The target is an HTH luxR-type domain-containing protein from Nitrososphaerota.

Target sequence: MNDVEFLNQLLMLNPALRFSGLVEKSGHLNASVIREGISEHLKGRNPEISYSQSAYIVDLRKIFENELGTLNSVIYIYDKVIMFSIPIRNHIVVISADRNIEIDTVFKQVQSFIKNSEAELDFELGVKSISQEKRESVRNLYDSGISEEMIAEQVDLNLATIKSLIKTITTNSK

Starting binder sequence: STERERLARRAAEDAPRFRALMERLEGEYLIEIQRIEEGLFRVEVHDADGNVTEFLMSEESVFAIQ

None of these binders has been made or tested; all structures and binding effects are predictions.

## Candidate 1: R35Y

There is reason to expect that R35Y makes binding much weaker than in the template, the best design so far. Binder Arg35, on the first strand, forms a salt bridge with target Glu24 and pairs its backbone with target Asn30, against which it also rests. The variant has no reliable bound model. A rigid aromatic ring may fit poorly here, and the starting design remains the template.

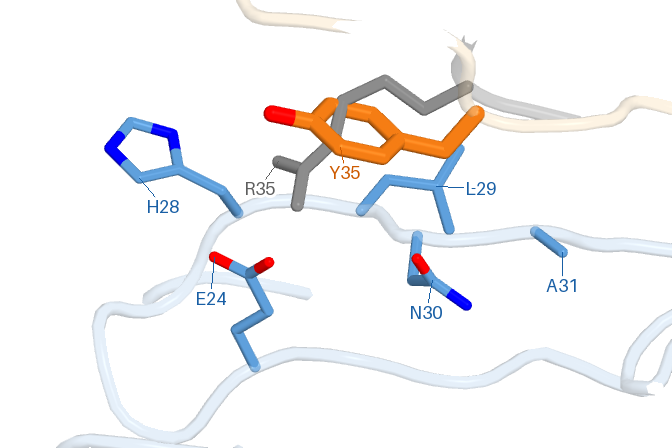
R35Y overlaid on the template's pose near target Glu24 and Asn30, with the old side chain gray, the new one orange and target residues blue. The close-ups each come from a single predicted structure, whose polar contacts are dashed; the description keeps to bonds found in a majority of the models.

## Candidate 2: F41A+Q66E

Modeling suggests that, upon F41A+Q66E, the binder loses much of its affinity. Binder Phe41, on the second strand, covers target Leu29. The binder's terminal Gln66 lies against target Phe19, Ile34, Pro47 and Tyr51, hydrogen-bonding to the last. No convincing complex emerges, and the pair is dropped. Either removing the ring or placing a charge among largely nonpolar neighbors could be responsible.

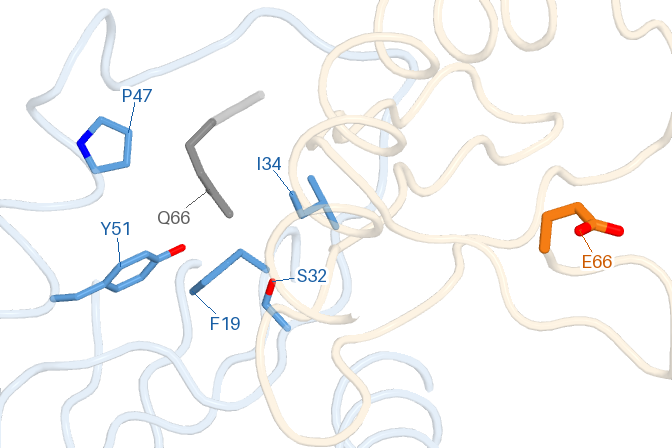
Q66E overlaid on the template's pose near target Phe19, Ile34, Pro47 and Tyr51.

## Candidate 3: E59I+A64V

The E59I+A64V variant is predicted to bind far worse and is discarded. In the binder's second helix, Glu59 sits near the like-charged target Glu48, while Ala64 makes no lasting contact. Removing a repulsion should help, yet no placement is trustworthy. The contacts do not explain this; perhaps β-branched side chains unsettle the helix.

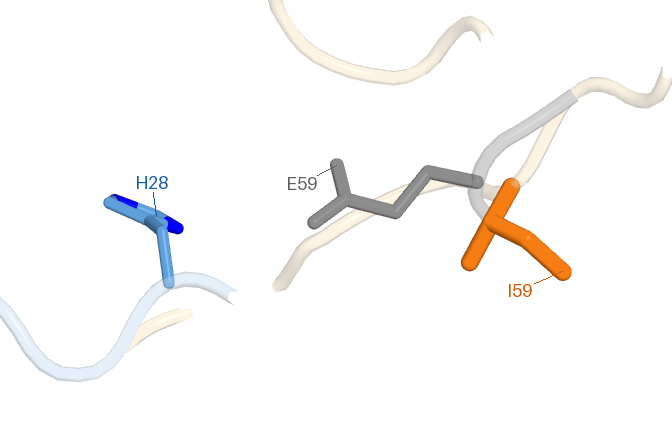
E59I overlaid on the template's pose, with target His28.

## Candidate 4: I65V

The computed outcome for I65V, relative to the template, is a wash. Binder Ile65, in the second helix, only grazes target Ile34, and valine does likewise. So peripheral a side chain can apparently spare a carbon. The template stays.

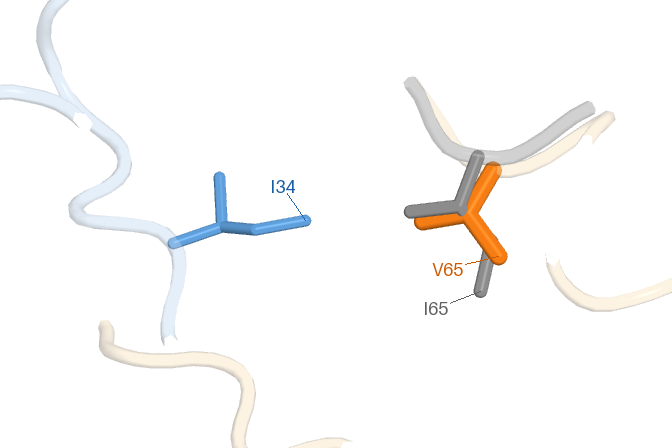
I65V beside target Ile34.

## Candidate 5: E32S+F41W

The E32S+F41W pair reduces predicted affinity and is set aside. Binder Glu32, on the first strand, leans on target Val4 and Val33 and hydrogen-bonds to target Asn8; serine keeps only glancing contacts. Binder Trp41 still covers target Leu29, but binder Phe63 loses target Leu29 and Tyr51. The larger ring may crowd its neighbor, although the substitutions cannot be separated.

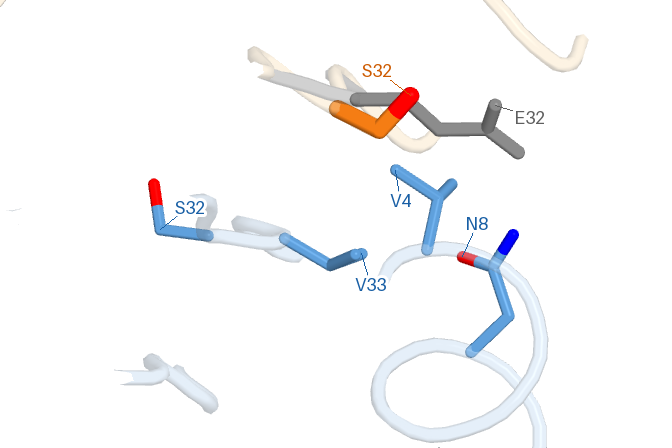
E32S with target Val4, Asn8, Ser32 and Val33.

## Candidate 6: R35E+Q66R

With R35E+Q66R, the binder is expected to grip the target less well, so neither is kept. Binder Glu35 preserves the backbone pairing and trades the salt bridge for bonds to target His28 and Lys128. Binder Arg66 keeps target Pro47 and Tyr51 but leaves Phe19 and Ile34. Binder Phe41 and Phe63 both release target Leu29, so thinner nonpolar packing may contribute.

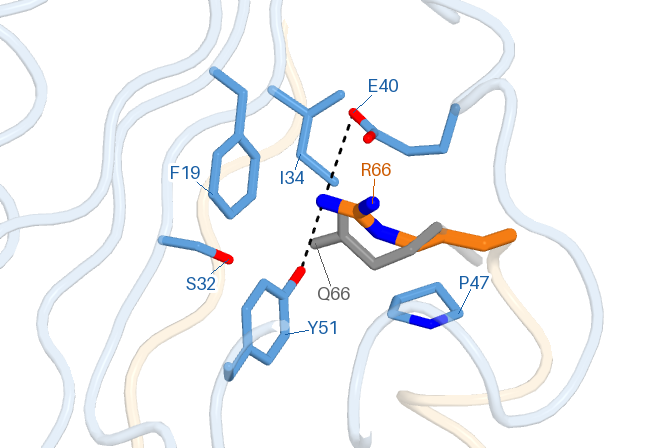
Q66R with target Phe19, Ile34, Pro47 and Tyr51.

## Candidate 7: S61P+F63L

S61P+F63L can be expected to weaken binding, and the template stands. Binder Phe63, in the second helix, lies across target Leu29, Glu48 and Tyr51; leucine meets target Arg45 instead. Binder position 61 has no stable contact either way, but proline may distort the helix. Consistent with that, binder Glu60 approaches the like-charged target Glu48, and binder Gln66 slips off target Ile34 and Pro47.

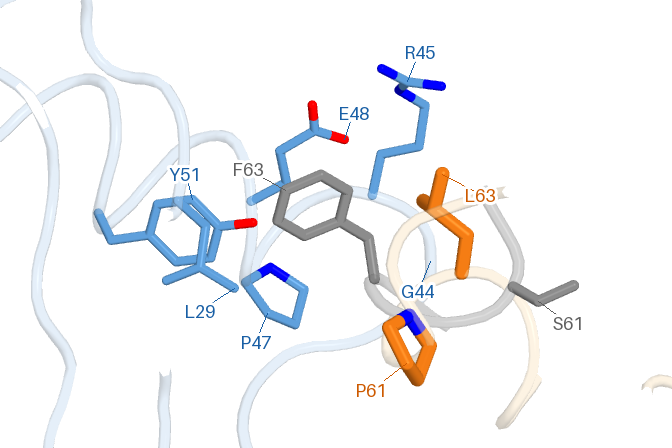
F63L and S61P with target Leu29, Arg45, Glu48 and Tyr51.

## Candidate 8: I31P+Q34L

Modeling indicates that I31P+Q34L costs the binder a great deal of affinity, and it is rejected. On the first strand, binder Ile31 pairs its backbone with target Ile34, while binder Gln34 hydrogen-bonds to target Asp3 and touches Val4. The variant's binding mode is unresolved. Proline lacks an amide hydrogen for strand pairing, and leucine cannot bond to aspartate, so both are suspects.

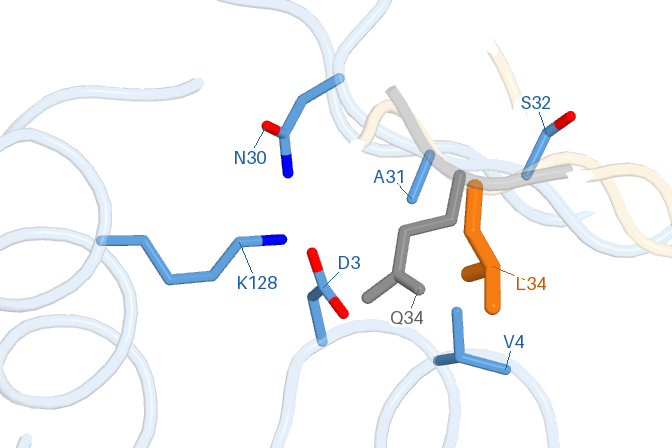
Q34L overlaid on the template's pose near target Asp3, Val4 and Lys128.

## Candidate 9: I31Y+Q34I

The I31Y+Q34I variant is also dropped, with far poorer predicted binding and no dependable complex. Tyrosine can still pair its backbone, so the common thread with the previous candidate is a hydrophobic residue at binder position 34. This suggests, without isolating it, a need for polarity beside target Asp3.

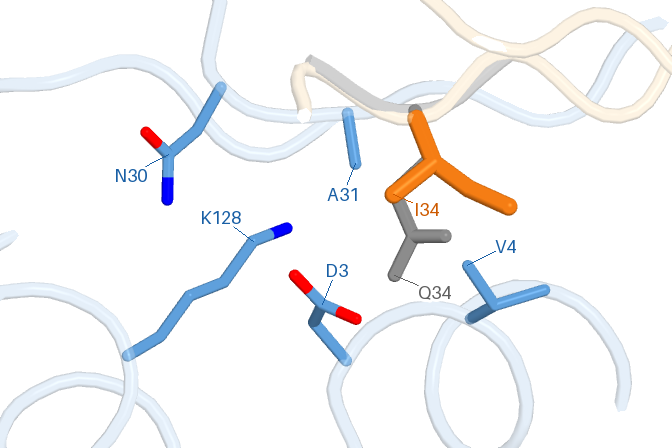
Q34I with target Asp3, Val4 and Lys128.

## Candidate 10: E32A+F63L

Against the template, the predicted result of E32A+F63L is a draw, and neither is adopted. Binder Ala32 merely brushes target Val4, Ser32 and Val33, and binder Leu63 retains only target Glu48. New contacts, from binder Ile31 to target Glu36 and binder Gln34 to target Asp3, may compensate. The original side chains appear replaceable, which casts more suspicion on the proline in candidate 7.

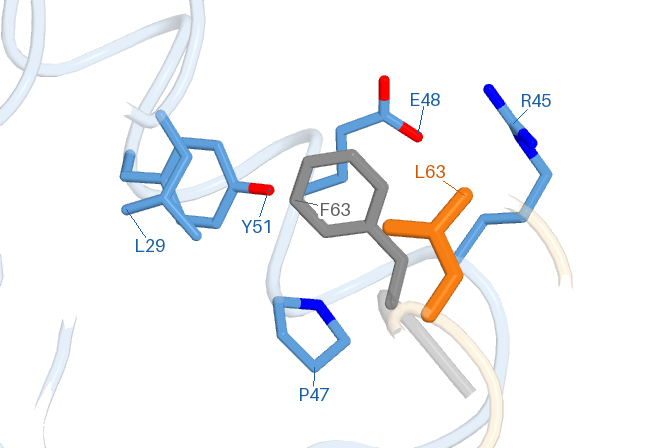
F63L with target Leu29, Glu48 and Tyr51.

## Candidate 11: I31F

The I31F substitution is neutral for predicted affinity. Binder Phe31 keeps the backbone pairing and lays its ring against target Ile34 and Glu36, while binder Arg35 loses its salt bridge. These changes may offset each other. Position 31 evidently accepts an aromatic ring, but the template is unchanged.

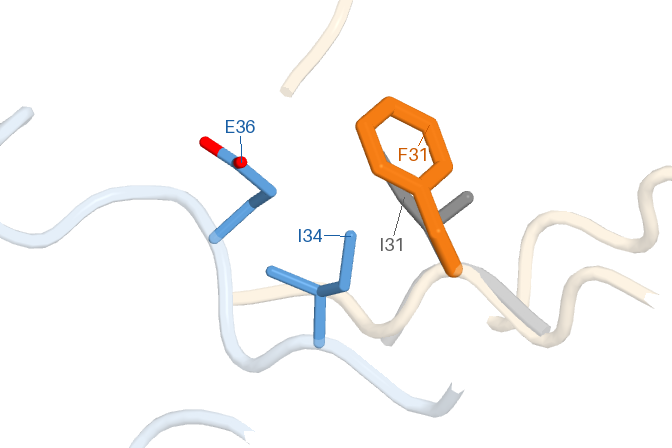
I31F with target Ile34 and Glu36.

## Candidate 12: E32T

With E32T, the modeled grip is about the same, so the template holds. Binder Thr32, well suited to a strand, still contacts target Val4 and Val33 but lacks the hydrogen bond to target Asn8. That bond therefore seems dispensable.

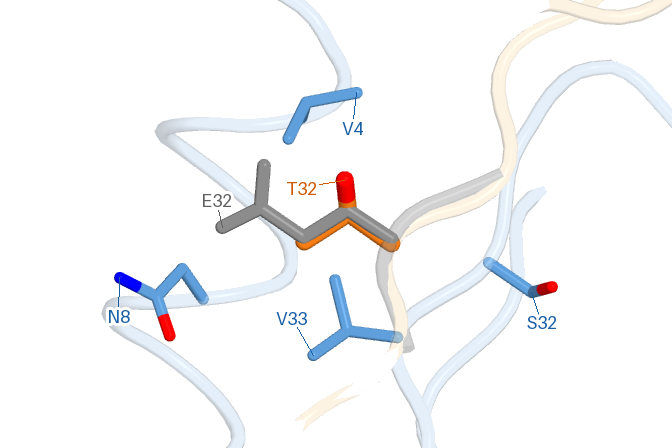
E32T with target Val4, Asn8 and Val33.

## Candidate 13: I33P+A64V

There is reason to expect far weaker binding from I33P+A64V, which yields no credible complex and is abandoned. Binder Ile33 pairs its backbone with target Ser32 in the middle of the strand, where proline would probably break the pairing. However, A64V also appears in the heavy loss of candidate 3 and may share responsibility.

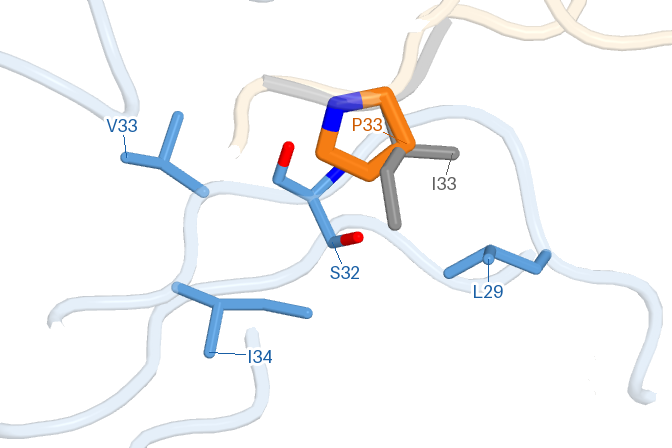
I33P overlaid on the template's pose near target Leu29, Ser32 and Ile34.

## Candidate 14: I33D+Q66Y

Modeling points to a steep loss of affinity upon I33D+Q66Y, and the pair is discarded. No bound arrangement is secure enough to interpret. Aspartate at binder position 33 is a poor strand former and brings charge near target Leu29 and Ile34, while tyrosine may overfill the space that binder Gln66 occupies.

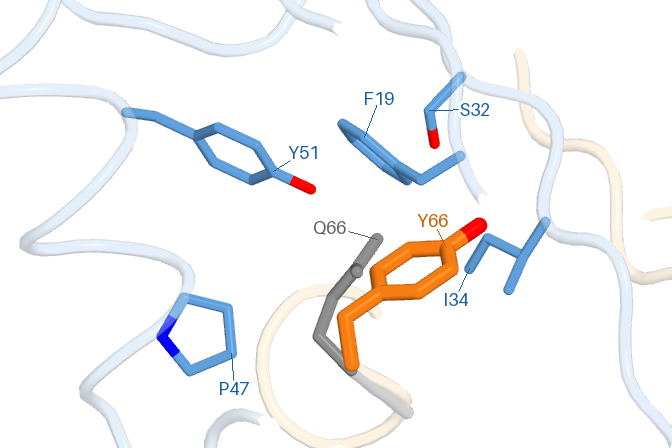
Q66Y overlaid on the template's pose near target Phe19, Ile34, Pro47 and Tyr51.

## Candidate 15: E32L+R35Q

The E32L+R35Q variant shows neither gain nor loss in predicted binding and is not retained. Binder Leu32 maintains contact with target Val4 and Val33. Binder Gln35 gives up the salt bridge but still pairs with target Asn30, and adds a backbone bond to target Lys128. The charge of binder Arg35 thus looks optional, and its loss alone is unlikely to explain candidate 1.

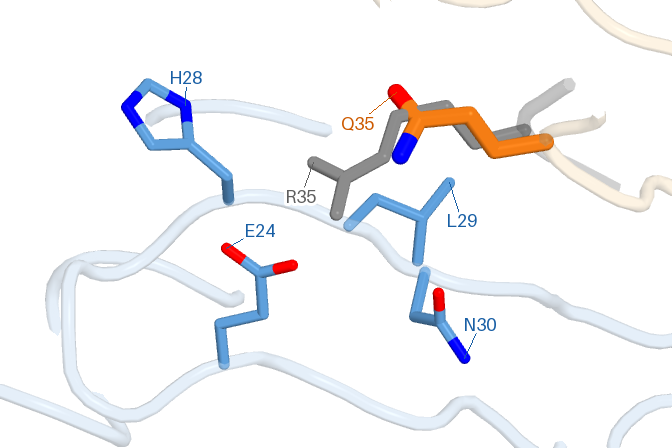
R35Q with target Glu24, His28 and Asn30.

## Candidate 16: Q34S

The predicted outcome for Q34S is a gain, and it becomes the template. Binder Gln34 reaches target Asp3 and Val4, whereas serine hydrogen-bonds to target Lys128. Binder Tyr29 adds a backbone bond to target Glu36, although binder Gln66 leaves target Ile34. A short polar side chain may let the strand seat better, in keeping with the losses seen when this position is hydrophobic.

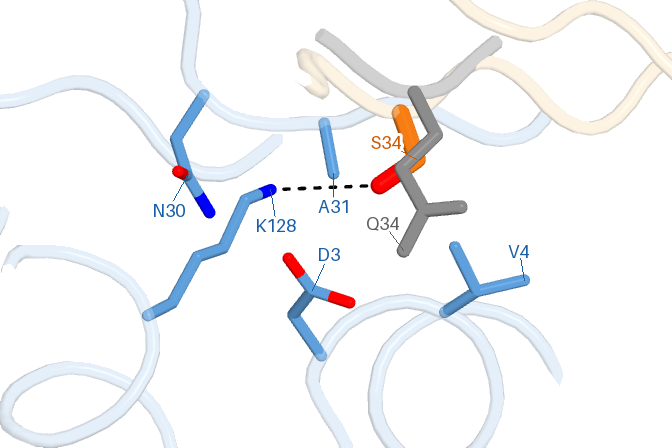
Q34S with target Asp3, Val4 and Lys128.

## Candidate 17: Y29L+R35M

The Y29L+R35M pair sharply reduces computed affinity, so the Q34S template stays. Binder Tyr29 and Arg35 hold opposite ends of the paired strand, at target Glu36 and Asn30. The variant docks differently, with binder Leu29 pairing with target Ile77 and binder Met35 with target Thr70. The original side chains may help select the site, though their separate roles are unclear.

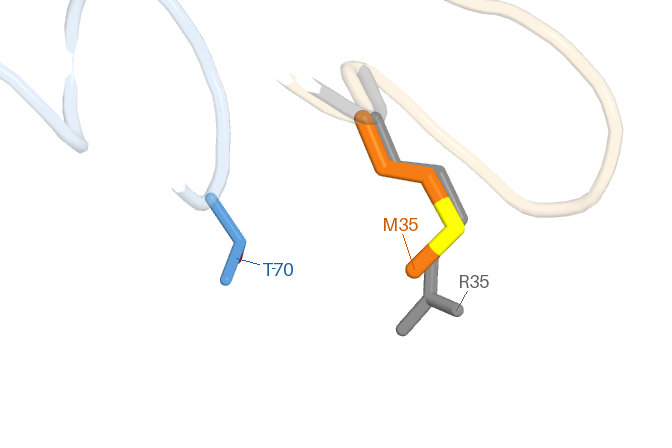
R35M near target Thr70, with the template overlaid on the variant's pose.

## Candidate 18: E32A+I33A

With E32A+I33A, the binder is predicted to grip better, and both join the template. Binder Ala32 keeps only target Val4. Binder Ala33 sheds its side-chain contact with target Ile34 but still pairs with target Ser32. Binder Arg35 loses its salt bridge, while binder Ser34 gains a hydrogen bond to target Asp3 and binder Gln66 gains one to target Ser32. Smaller side chains may make room for these bonds, but neither substitution is tested alone.

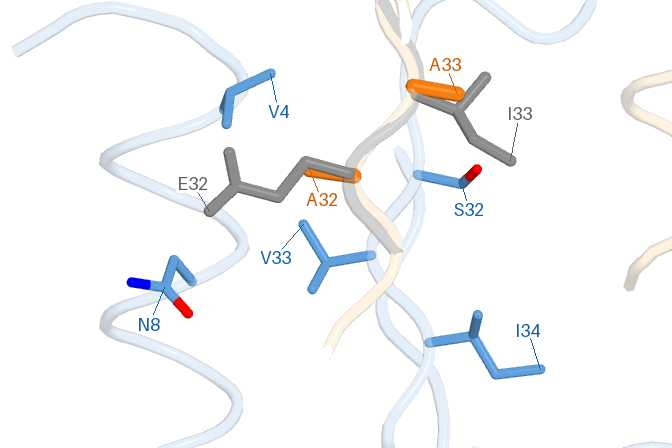
E32A and I33A with target Val4, Asn8, Ser32, Val33 and Ile34.

## Candidate 19: I31L+F63N

There is reason to expect that I31L+F63N strengthens binding, and both are carried forward. Binder Leu31 keeps the backbone pairing with target Ile34 but loses the side-chain contact. In the template, binder Phe63 rests against target Leu29 and Glu48; asparagine stays against Glu48 and hydrogen-bonds to both it and target Tyr51. An amide plausibly suits these polar groups better than a ring, although Leu31 may also contribute.

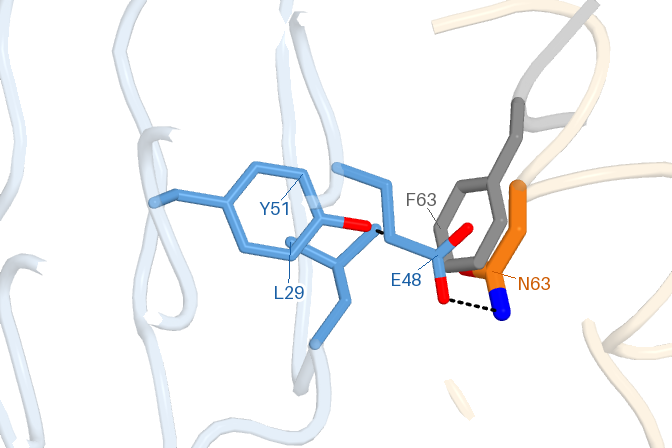
F63N with target Leu29, Glu48 and Tyr51.

## What the predictions favor

The best design combines I31L+E32A+I33A+Q34S+F63N and is predicted to bind far better than the starting design, with a confidently modeled interface.

Final binder sequence: STERERLARRAAEDAPRFRALMERLEGEYLLAASRIEEGLFRVEVHDADGNVTEFLMSEESVNAIQ

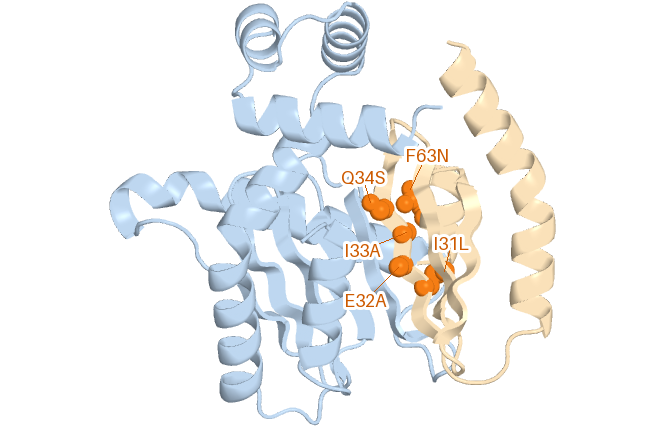
The final complex, with the target pale blue, the binder pale orange and the substituted side chains as orange spheres.

The predictions favor a binder that extends the target's sheet, with binder positions 29, 31, 33 and 35 pairing with target Glu36, Ile34, Ser32 and Asn30. Along that binder strand, they favor tyrosine at 29, a hydrophobic residue at 31, alanines at 32 and 33, and a long polar residue such as arginine or glutamine at 35. Position 34 does best with a small polar side chain that bonds to target Asp3 and Lys128.

Beside the strand, the best model has binder Phe41 covering target Leu29, binder Asn63 bonding to target Glu48 and Tyr51, and binder Gln66 bonding to target Ser32. Bonds to target Asn8 and Glu24 appear expendable.

Tyrosine at binder position 35 is disfavored on its own. Evidence from paired substitutions also argues against proline in the binder's first strand or second helix, aspartate at 33, hydrophobic residues at 34, resizing Phe41, valine at 64, and charged or aromatic replacements for Gln66.